Client: The target is a DUF721 domain-containing protein: MPIAKALAQHEGLARLGALLQASNRRMAVVQPALPGALVRFVKPGPVDEEGWTLLAANAAVAAKLRHLQPRLEDMLMEAGLVPSKVRVKVQSQGG

The starting antibody Fv is: VH: QITLKESGPTLVKPTQTLTLTCTVSGFSLTKLVVHWIRQPPGKALEWLGVIAPGDRTRYNAAFMSRLTITKDNSKNQVVLTMNNMDPVDTATYYCARSSFYSPVIDYWGQGTLVTVSS VL: DIQMTQSPSSLSASVGDRVTITCKASQDIKKYLAWYQQKPGKAPKLLIYDASIRETGVPDRFSGSGYGTDFTFTISSLQPEDIATYFCQQDKKLPYTFGQGTKLEIK

Structure prediction before any mutation:
Amino acid sequence: MPIAKALAQHEGLARLGALLQASNRRMAVVQPALPGALVRFVKPGPVDEEGWTLLAANAAVAAKLRHLQPRLEDMLMEAGLVPSKVRVKVQSQGG
Amino acid sequence: QITLKESGPTLVKPTQTLTLTCTVSGFSLTKLVVHWIRQPPGKALEWLGVIAPGDRTRYNAAFMSRLTITKDNSKNQVVLTMNNMDPVDTATYYCARSSFYSPVIDYWGQGTLVTVSS
Amino acid sequence: DIQMTQSPSSLSASVGDRVTITCKASQDIKKYLAWYQQKPGKAPKLLIYDASIRETGVPDRFSGSGYGTDFTFTISSLQPEDIATYFCQQDKKLPYTFGQGTKLEIK
Repeated sequence: MPIAKALAQHEGLARLGALLQASNRRMAVVQPALPGALVRFVKPGPVDEEGWTLLAANAAVAAKLRHLQPRLEDMLMEAGLVPSKVRVKVQSQGG
Repeated sequence: QITLKESGPTLVKPTQTLTLTCTVSGFSLTKLVVHWIRQPPGKALEWLGVIAPGDRTRYNAAFMSRLTITKDNSKNQVVLTMNNMDPVDTATYYCARSSFYSPVIDYWGQGTLVTVSS
Repeated sequence: DIQMTQSPSSLSASVGDRVTITCKASQDIKKYLAWYQQKPGKAPKLLIYDASIRETGVPDRFSGSGYGTDFTFTISSLQPEDIATYFCQQDKKLPYTFGQGTKLEIK
């Protein structure tokens, strides 16, 4: 494997790992605000320059999460996780 | 080469408004976060506030009544405005950056000493 | 606000010595603690983040450990160029807060 290609692969994996950790940190911050029954239907999604996505198993879970959005955003902000915007999306199942 | 450089007046009279400019290079203000931090002589650093993509700001509550942070993405500039300066505000002022995904501050400007006196 | 208490405030050691600095948070900050080096007249330089992870380009003689409220920064073998002030910073919660620093001198 050429040195330039190996370095690019290493950098891509490191960036993916950092974004994954960032998403998990946000999930850990907001999880105490989620009702216990809801937690297993919510997954952390991607982080980008505009905010963070929460993935709901279905539309009913998404509606409950949207009701909590202002509280979740406040928790992220207090934790210094800026930008603090939370987006709620229904996770598409690949099957 | 990631750089941040603070510029502005080094002497300000009490009650005046301080305006400092941070000029950045090697990264985009549309993707990364800039903090303002100051260090009074002989004392611990104090975090003042932050501006993130989309011009979103957060300020330290101790300063928020007189502190404003703005930016101009096309000029690569972040501006700190601090009203009603007092001699206790004498400090070295730094701008610094973090990513959009982590609050870890990885690059700092050189700092600029601002003295507040008559 | 989370207070960060650092000790000692100053310290003198010889080249080759092992140097240890501690930082205590007034409340649980998990691993969200950074260590900086600041040489006279210069900006702070990040050495350690997330309590124990060395920043790119930082020599392996610098290390950190801890979780929760008690954190330790170590220089395993002090070098002449390590003359500086060292301080910790929590990034768990706004406002970010800093230790008051440890001034390190070499005998």

Consultant: Every structure and binding change here is a computational prediction, not an experimental observation.

Client: Numbering each chain sequentially, what does VH Arg56→Lys + VL Lys93→Gly do?

Consultant: Predicted binding is about the same, so the starting design remains the current lead. VH Arg56 only grazes target Glu50 and Lys85, and lysine finds no lasting partner. VL position 93 brushes target Glu78 and Ala79 with or without its side chain.

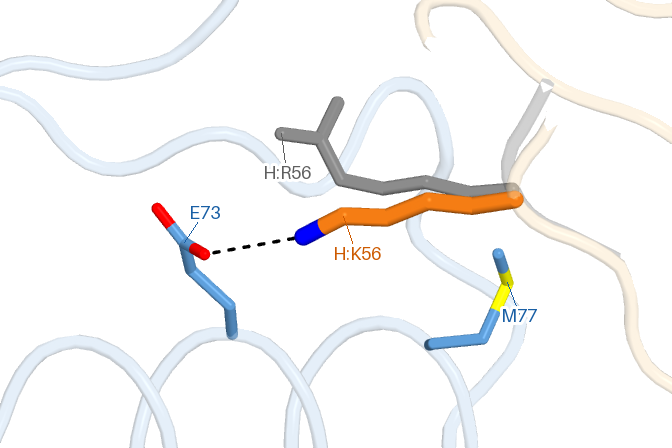
VH Arg56→Lys near target Glu73 and Met77, with the old binder overlaid on the new pose, the old side chain gray, the new one orange and target residues blue. Throughout, dashed lines are the polar contacts of just the one model drawn; a bond that most other predictions lack is treated as absent in the text.

Client: What about VH Lys31→Tyr + VL Leu94→Arg?

Consultant: It comes out far behind in the prediction. In the lead, VH Lys31 rests against target Glu49, while VL Leu94 lies against target Gly80 and forms a backbone-to-backbone hydrogen bond with Glu78. The variant cannot be placed reliably, so its contacts are unknown, and either mutation could be responsible.

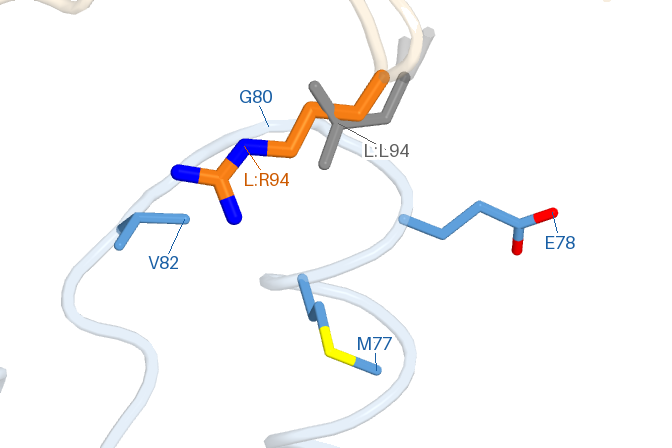
VL Leu94→Arg, overlaid on the earlier design's pose, near target Met77, Glu78, Gly80 and Val82.

Client: And VH Val34→Ile + VH Phe100→Tyr?

Consultant: This step comes out roughly level in the prediction and is not kept. VH Phe100, in CDR-H3, nestles against target Leu19, Val47, Asp48 and Glu49. Tyrosine preserves that fit and adds a hydrogen bond to target Arg15, with no evident net benefit. Neither residue at VH position 34 engages the target steadily.

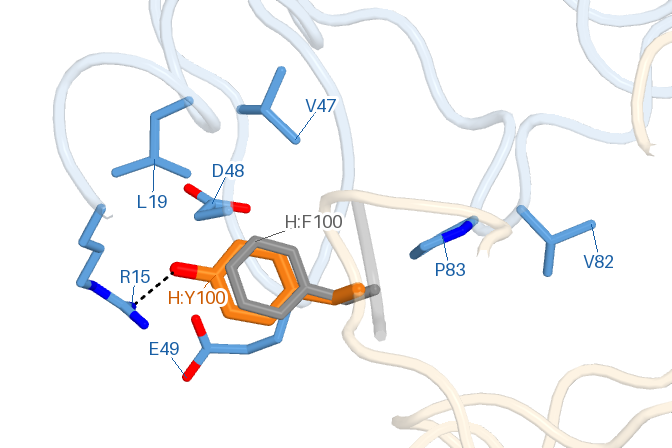
VH Phe100→Tyr among target Arg15, Leu19, Val47, Asp48 and Glu49.

Client: How does VH Arg56→Lys + VH Phe100→Tyr + VL Lys92→Tyr fare?

Consultant: Predicted binding hardly moves, and the lead stands. VH Tyr100 again hydrogen-bonds to target Arg15, and its backbone bonds to Arg26. VH Pro53 also settles against target Pro83. VH Lys56 has no regular partner, and VL position 92 still only skims target Arg25 and Ala79. Extra contacts alone evidently do not guarantee a better prediction.

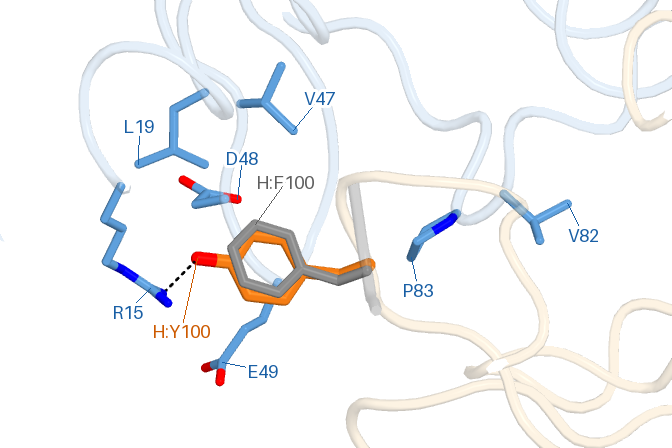
VH Phe100→Tyr with target Arg15, Leu19, Glu49 and Pro83.

Client: What happens with VH Tyr101→Asp + VH Pro103→Trp?

Consultant: The pair is predicted to bind far worse. VH Tyr101 lies against Leu19 and Ala22 on a target helix, its backbone bonding to Arg26, while VH Pro103 meets target Arg25 and Leu81. No dependable arrangement emerges for the variant. A charge beside nonpolar residues, or a bulky replacement for a loop-shaping proline, could plausibly disturb CDR-H3.

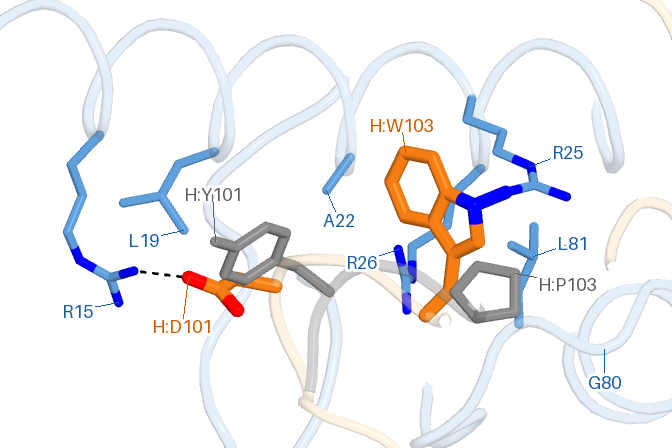
VH Tyr101→Asp + VH Pro103→Trp near target Leu19, Ala22, Arg25, Arg26 and Leu81.

Client: What of VH Thr30→Ser + VL Lys93→Ser?

Consultant: The prediction is essentially a tie, so neither is kept. VH position 30 gives up a faint touch on target Glu49, and VL position 93 stays at the fringe of target Glu78 and Ala79. Both appear peripheral.

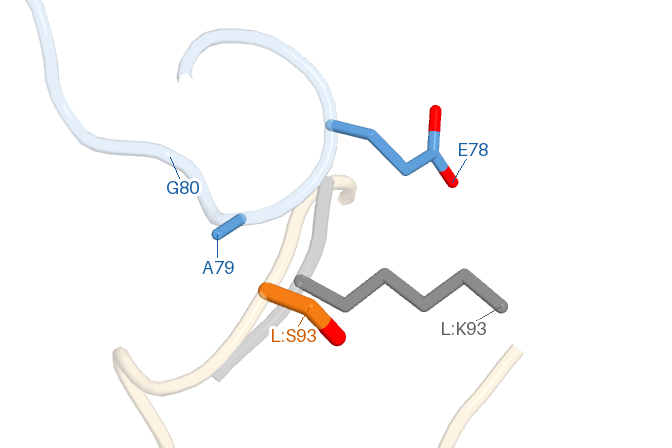
VL Lys93→Ser beside target Glu78, Ala79 and Gly80.

Client: And VH Pro53→Ser + VH Phe100→Trp?

Consultant: This comes out ahead in the prediction and becomes the current lead. The larger ring of VH Trp100 retains phenylalanine's contacts and also reaches target Pro83. VH position 53 trades a glancing contact with target Glu49 for one with Pro83. Elsewhere, VH Arg58 gains a salt bridge to target Asp74. Fuller packing or a more flexible CDR-H2 may help, but the mutations cannot be credited separately.

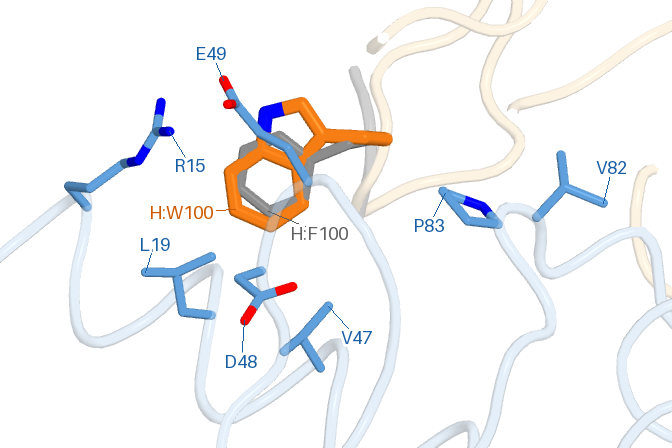
VH Phe100→Trp among target Leu19, Val47, Asp48, Glu49 and Pro83.

Client: How about VH Lys31→Tyr + VH Trp100→Asn + VL Lys93→His?

Consultant: Predicted binding is much worse, and the antibody shifts on the target. Small, polar VH Asn100 holds none of tryptophan's contacts. VH Tyr31 still leans on target Glu49 but lacks the salt bridge lysine makes there in the current lead. VL position 93 stays marginal, so the VH mutations are the likelier causes.

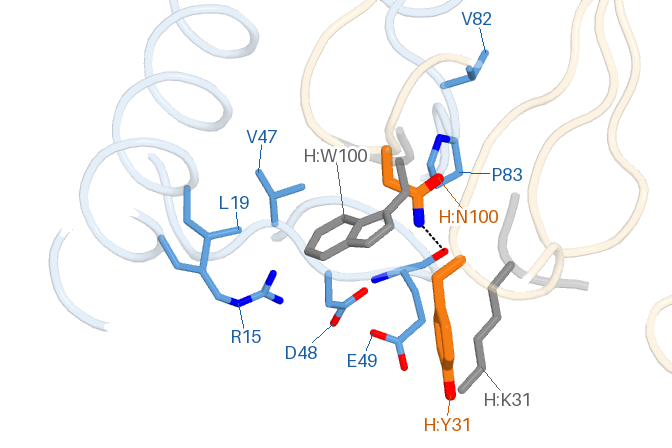
VH Lys31→Tyr + VH Trp100→Asn with target Leu19, Val47, Asp48, Glu49 and Pro83.

Client: What does VH Ser99→Phe + VL Asp91→Asn + VL Leu94→His give?

Consultant: It falls far behind in the prediction. In the lead, VH Ser99 just reaches target Val82, the VL Asp91 backbone bonds to target Arg25, and VL Leu94 engages target Glu78 and Gly80. The variant's placement is too uncertain to show what fails, though this is another large setback involving VL Leu94.

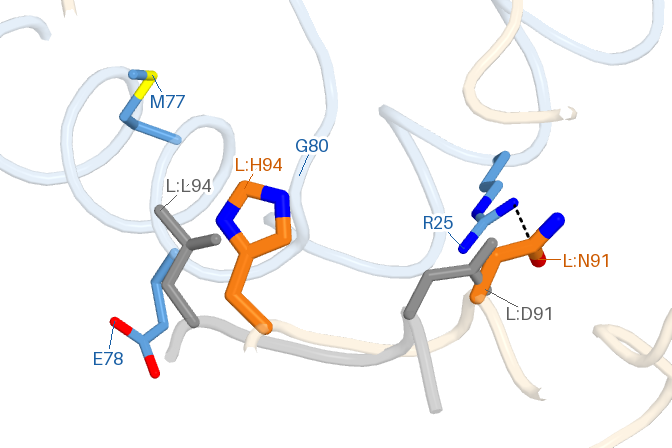
VL Asp91→Asn + VL Leu94→His near target Arg25, Met77, Glu78 and Gly80.

Client: And VL Lys31→Thr + VL Tyr32→Asp + VL Lys92→Phe?

Consultant: That design is predicted to bind much worse, with no trustworthy bound structure. In the lead, VL Lys31 merely brushes target Gln21, and VL Lys92 skims target Arg25 and Ala79. VL Tyr32 lies against target Arg25, a pairing that suits an aromatic ring and arginine's flat, charged group. Losing that ring is a reasonable suspect.

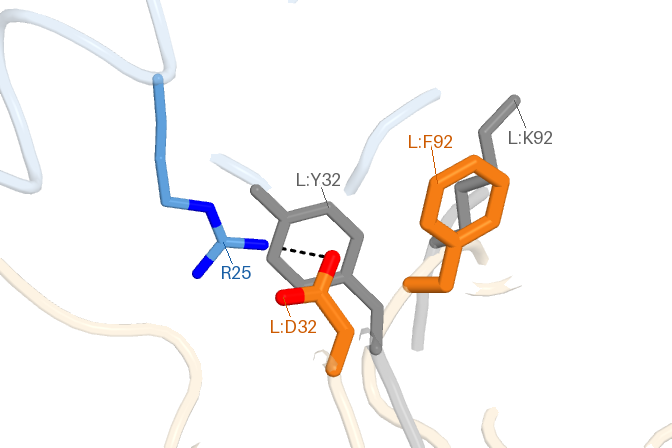
VL Tyr32→Asp + VL Lys92→Phe beside target Arg25.

Client: Where does VH Trp100→Tyr + VL Tyr32→Gln land?

Consultant: Far behind the current lead in the prediction. VH Tyr100 covers the same target residues as tryptophan and bonds to target Arg15. VL Gln32, however, scarcely reaches target Arg25, which also loses its contact with VH Pro103 and its bond to the VL Asp91 backbone. This suggests VL Tyr32 holds the arginine in place for its neighbours.

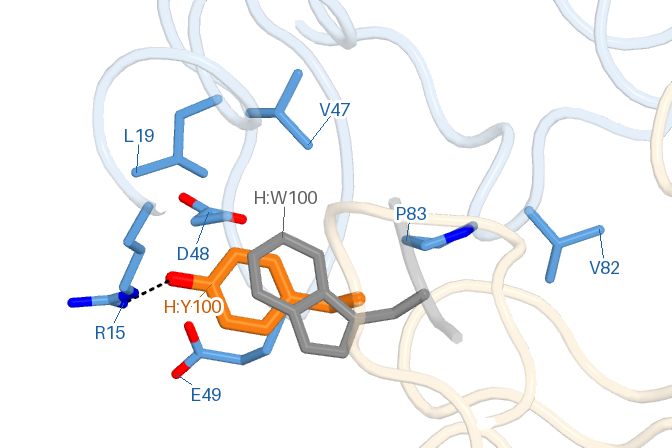
VH Trp100→Tyr among target Arg15, Leu19, Val47, Glu49 and Pro83.

Client: What about VH Ser28→Asp + VH Arg58→Gly + VH Trp100→Tyr?

Consultant: It is predicted to bind better, and all three mutations enter the current lead. VH Tyr100 keeps the ring contacts and bonds to target Arg15, this time with VL Tyr32 intact. VH Gly58 surrenders arginine's salt bridges to target Asp74 and Glu78 and most of its contact with Met77. In exchange, VH Arg56 pairs with target Asp74, VL Leu94 meets target Met77, and VH Ala52 meets target Pro83. VH position 28 stays out of steady contact. Removing a long side chain may let its neighbours settle closer, though no mutation is isolated here.

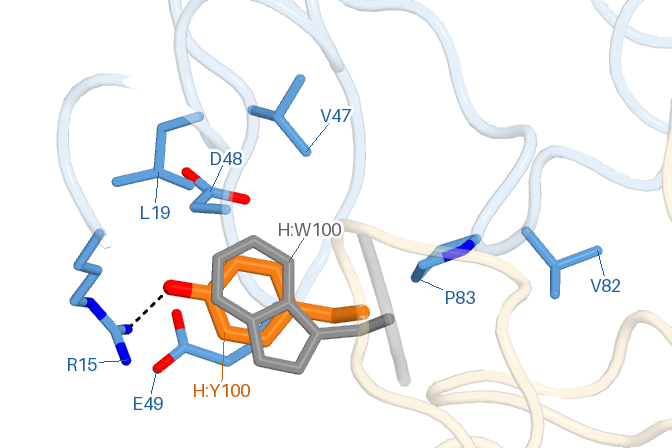
VH Trp100→Tyr with target Arg15, Leu19, Asp48, Val82 and Pro83.

Client: How does VH Gly54→Lys + VH Arg56→Lys compare?

Consultant: It comes out behind in the prediction. VH Lys54 gains a salt bridge to target Glu50, but VH Lys56 loses arginine's bridge to target Asp74 and its contact with Met77. Earlier steps tolerate VH Arg56→Lys, probably because the arginine is only marginally engaged in those designs.

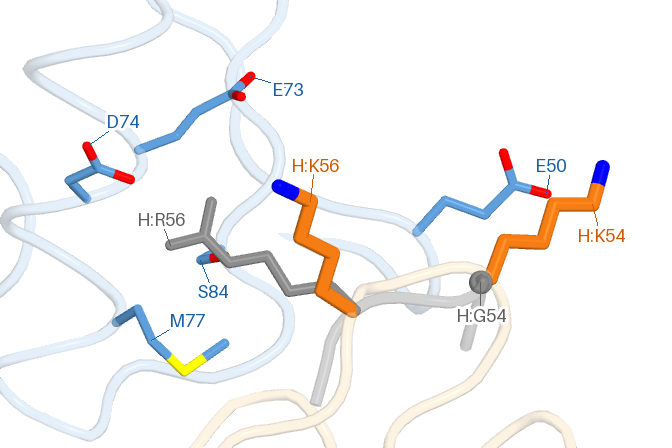
VH Gly54→Lys + VH Arg56→Lys near target Glu50, Asp74 and Met77.

Client: And VH Ala52→Gly + VH Ser53→Pro + VH Gly54→Lys?

Consultant: Binding is predicted to be worse. Without its methyl group, VH position 52 goes from fitting against target Val82 and Pro83 to grazing Val82. VH Ser53 hydrogen-bonds to the target Glu49 backbone in this lead; proline loses that bond and rests on target Pro83. VH Lys54 reaches target Glu50, apparently without compensating.

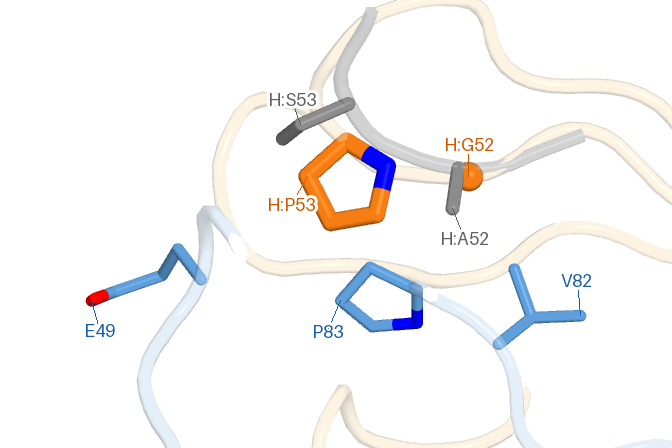
VH Ala52→Gly + VH Ser53→Pro beside target Glu49, Val82 and Pro83.

Client: What does VH Ser53→Pro + VL Lys93→Gly do?

Consultant: The prediction puts it behind the current lead. VH position 53 again swaps its bond to target Glu49 for contact with Pro83. VL Gly93, tolerated in the first step, still brushes target Glu78 and Ala79, so losing the serine is the likelier cost.

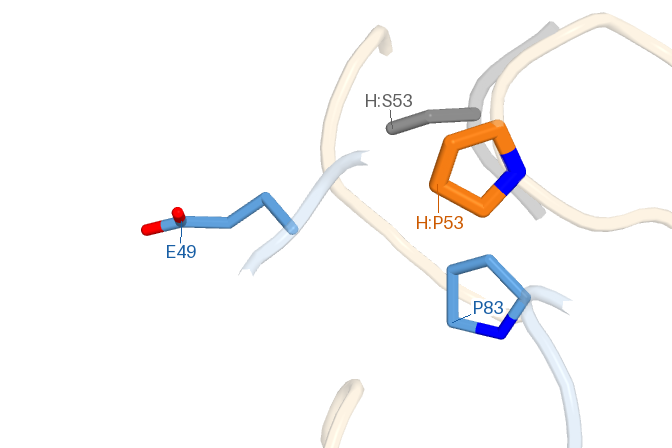
VH Ser53→Pro near target Glu49 and Pro83.

Client: And VH Ser53→Tyr + VH Tyr100→His + VL Lys92→Glu?

Consultant: This variant is predicted to bind worse. VH Tyr53 lies against target Glu49 and Glu50 but lacks serine's hydrogen bond. The smaller VH His100 keeps target Val47, Asp48 and Glu49 and bonds through its backbone to Arg26, but loses Arg15, Leu19 and Pro83. VL Glu92 remains peripheral. A new salt bridge between VL Asp91 and target Arg25 seems insufficient to offset the losses.

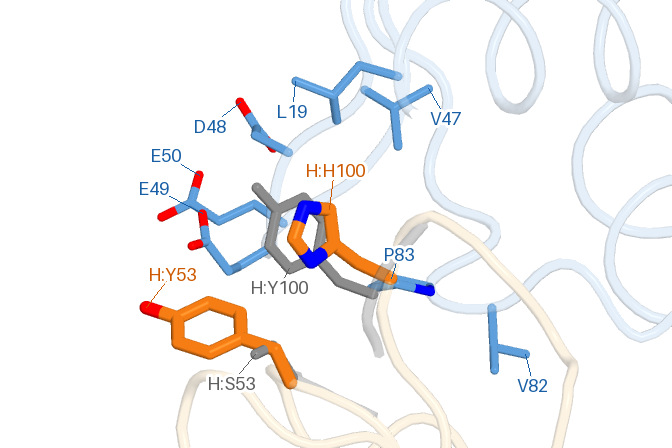
VH Ser53→Tyr + VH Tyr100→His among target Leu19, Val47, Glu49, Glu50 and Pro83.

Client: Which design is best overall?

Consultant: The one carrying VH Ser28→Asp + VH Pro53→Ser + VH Arg58→Gly + VH Phe100→Tyr, with VL unchanged. It is predicted to bind far better than the start, with a confidently modelled interface. Its sequence is: VH: QITLKESGPTLVKPTQTLTLTCTVSGFDLTKLVVHWIRQPPGKALEWLGVIASGDRTGYNAAFMSRLTITKDNSKNQVVLTMNNMDPVDTATYYCARSSYYSPVIDYWGQGTLVTVSS VL: DIQMTQSPSSLSASVGDRVTITCKASQDIKKYLAWYQQKPGKAPKLLIYDASIRETGVPDRFSGSGYGTDFTFTISSLQPEDIATYFCQQDKKLPYTFGQGTKLEIK

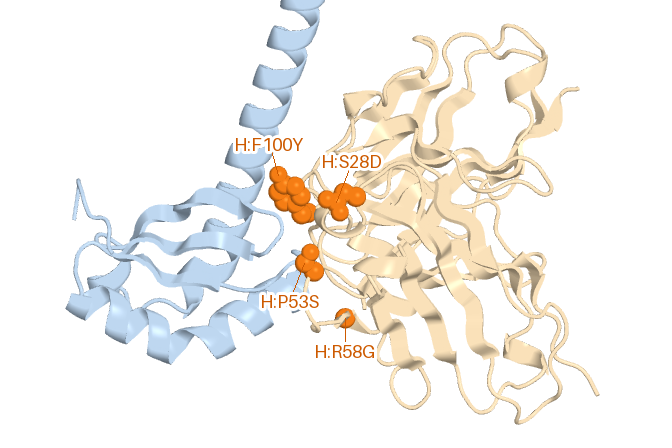
The whole final complex, with the target pale blue, the binder pale orange and side chains that differ from the start as orange spheres.

Client: What does this target want from a binder?

Consultant: The predictions favor a large aromatic at VH position 100, covering target Leu19, Val47 through Glu49, and Pro83; tyrosine also bonds to target Arg15. In CDR-H2, they favor compact VH Ala52 against target Val82 and Pro83, VH Ser53 bonding to the target Glu49 backbone, and VH Arg56 pairing with target Asp74, as seen alongside VH Gly58.

They also favor keeping aromatic VL Tyr32 against target Arg25, nonpolar VL Leu94 and aromatic VL Tyr96 around target Gly80, and positive VH Lys31 beside target Glu49. The rings of VH Tyr101 and VH Pro103 cover target Leu19 and Leu81, respectively.

The predictions discourage asparagine or histidine at VH position 100, proline or tyrosine at VH position 53, aspartate at VH position 101 together with tryptophan at 103, and polar or charged replacements for VL Tyr32 or VL Leu94. Because every step combines mutations, each of these preferences remains an inference.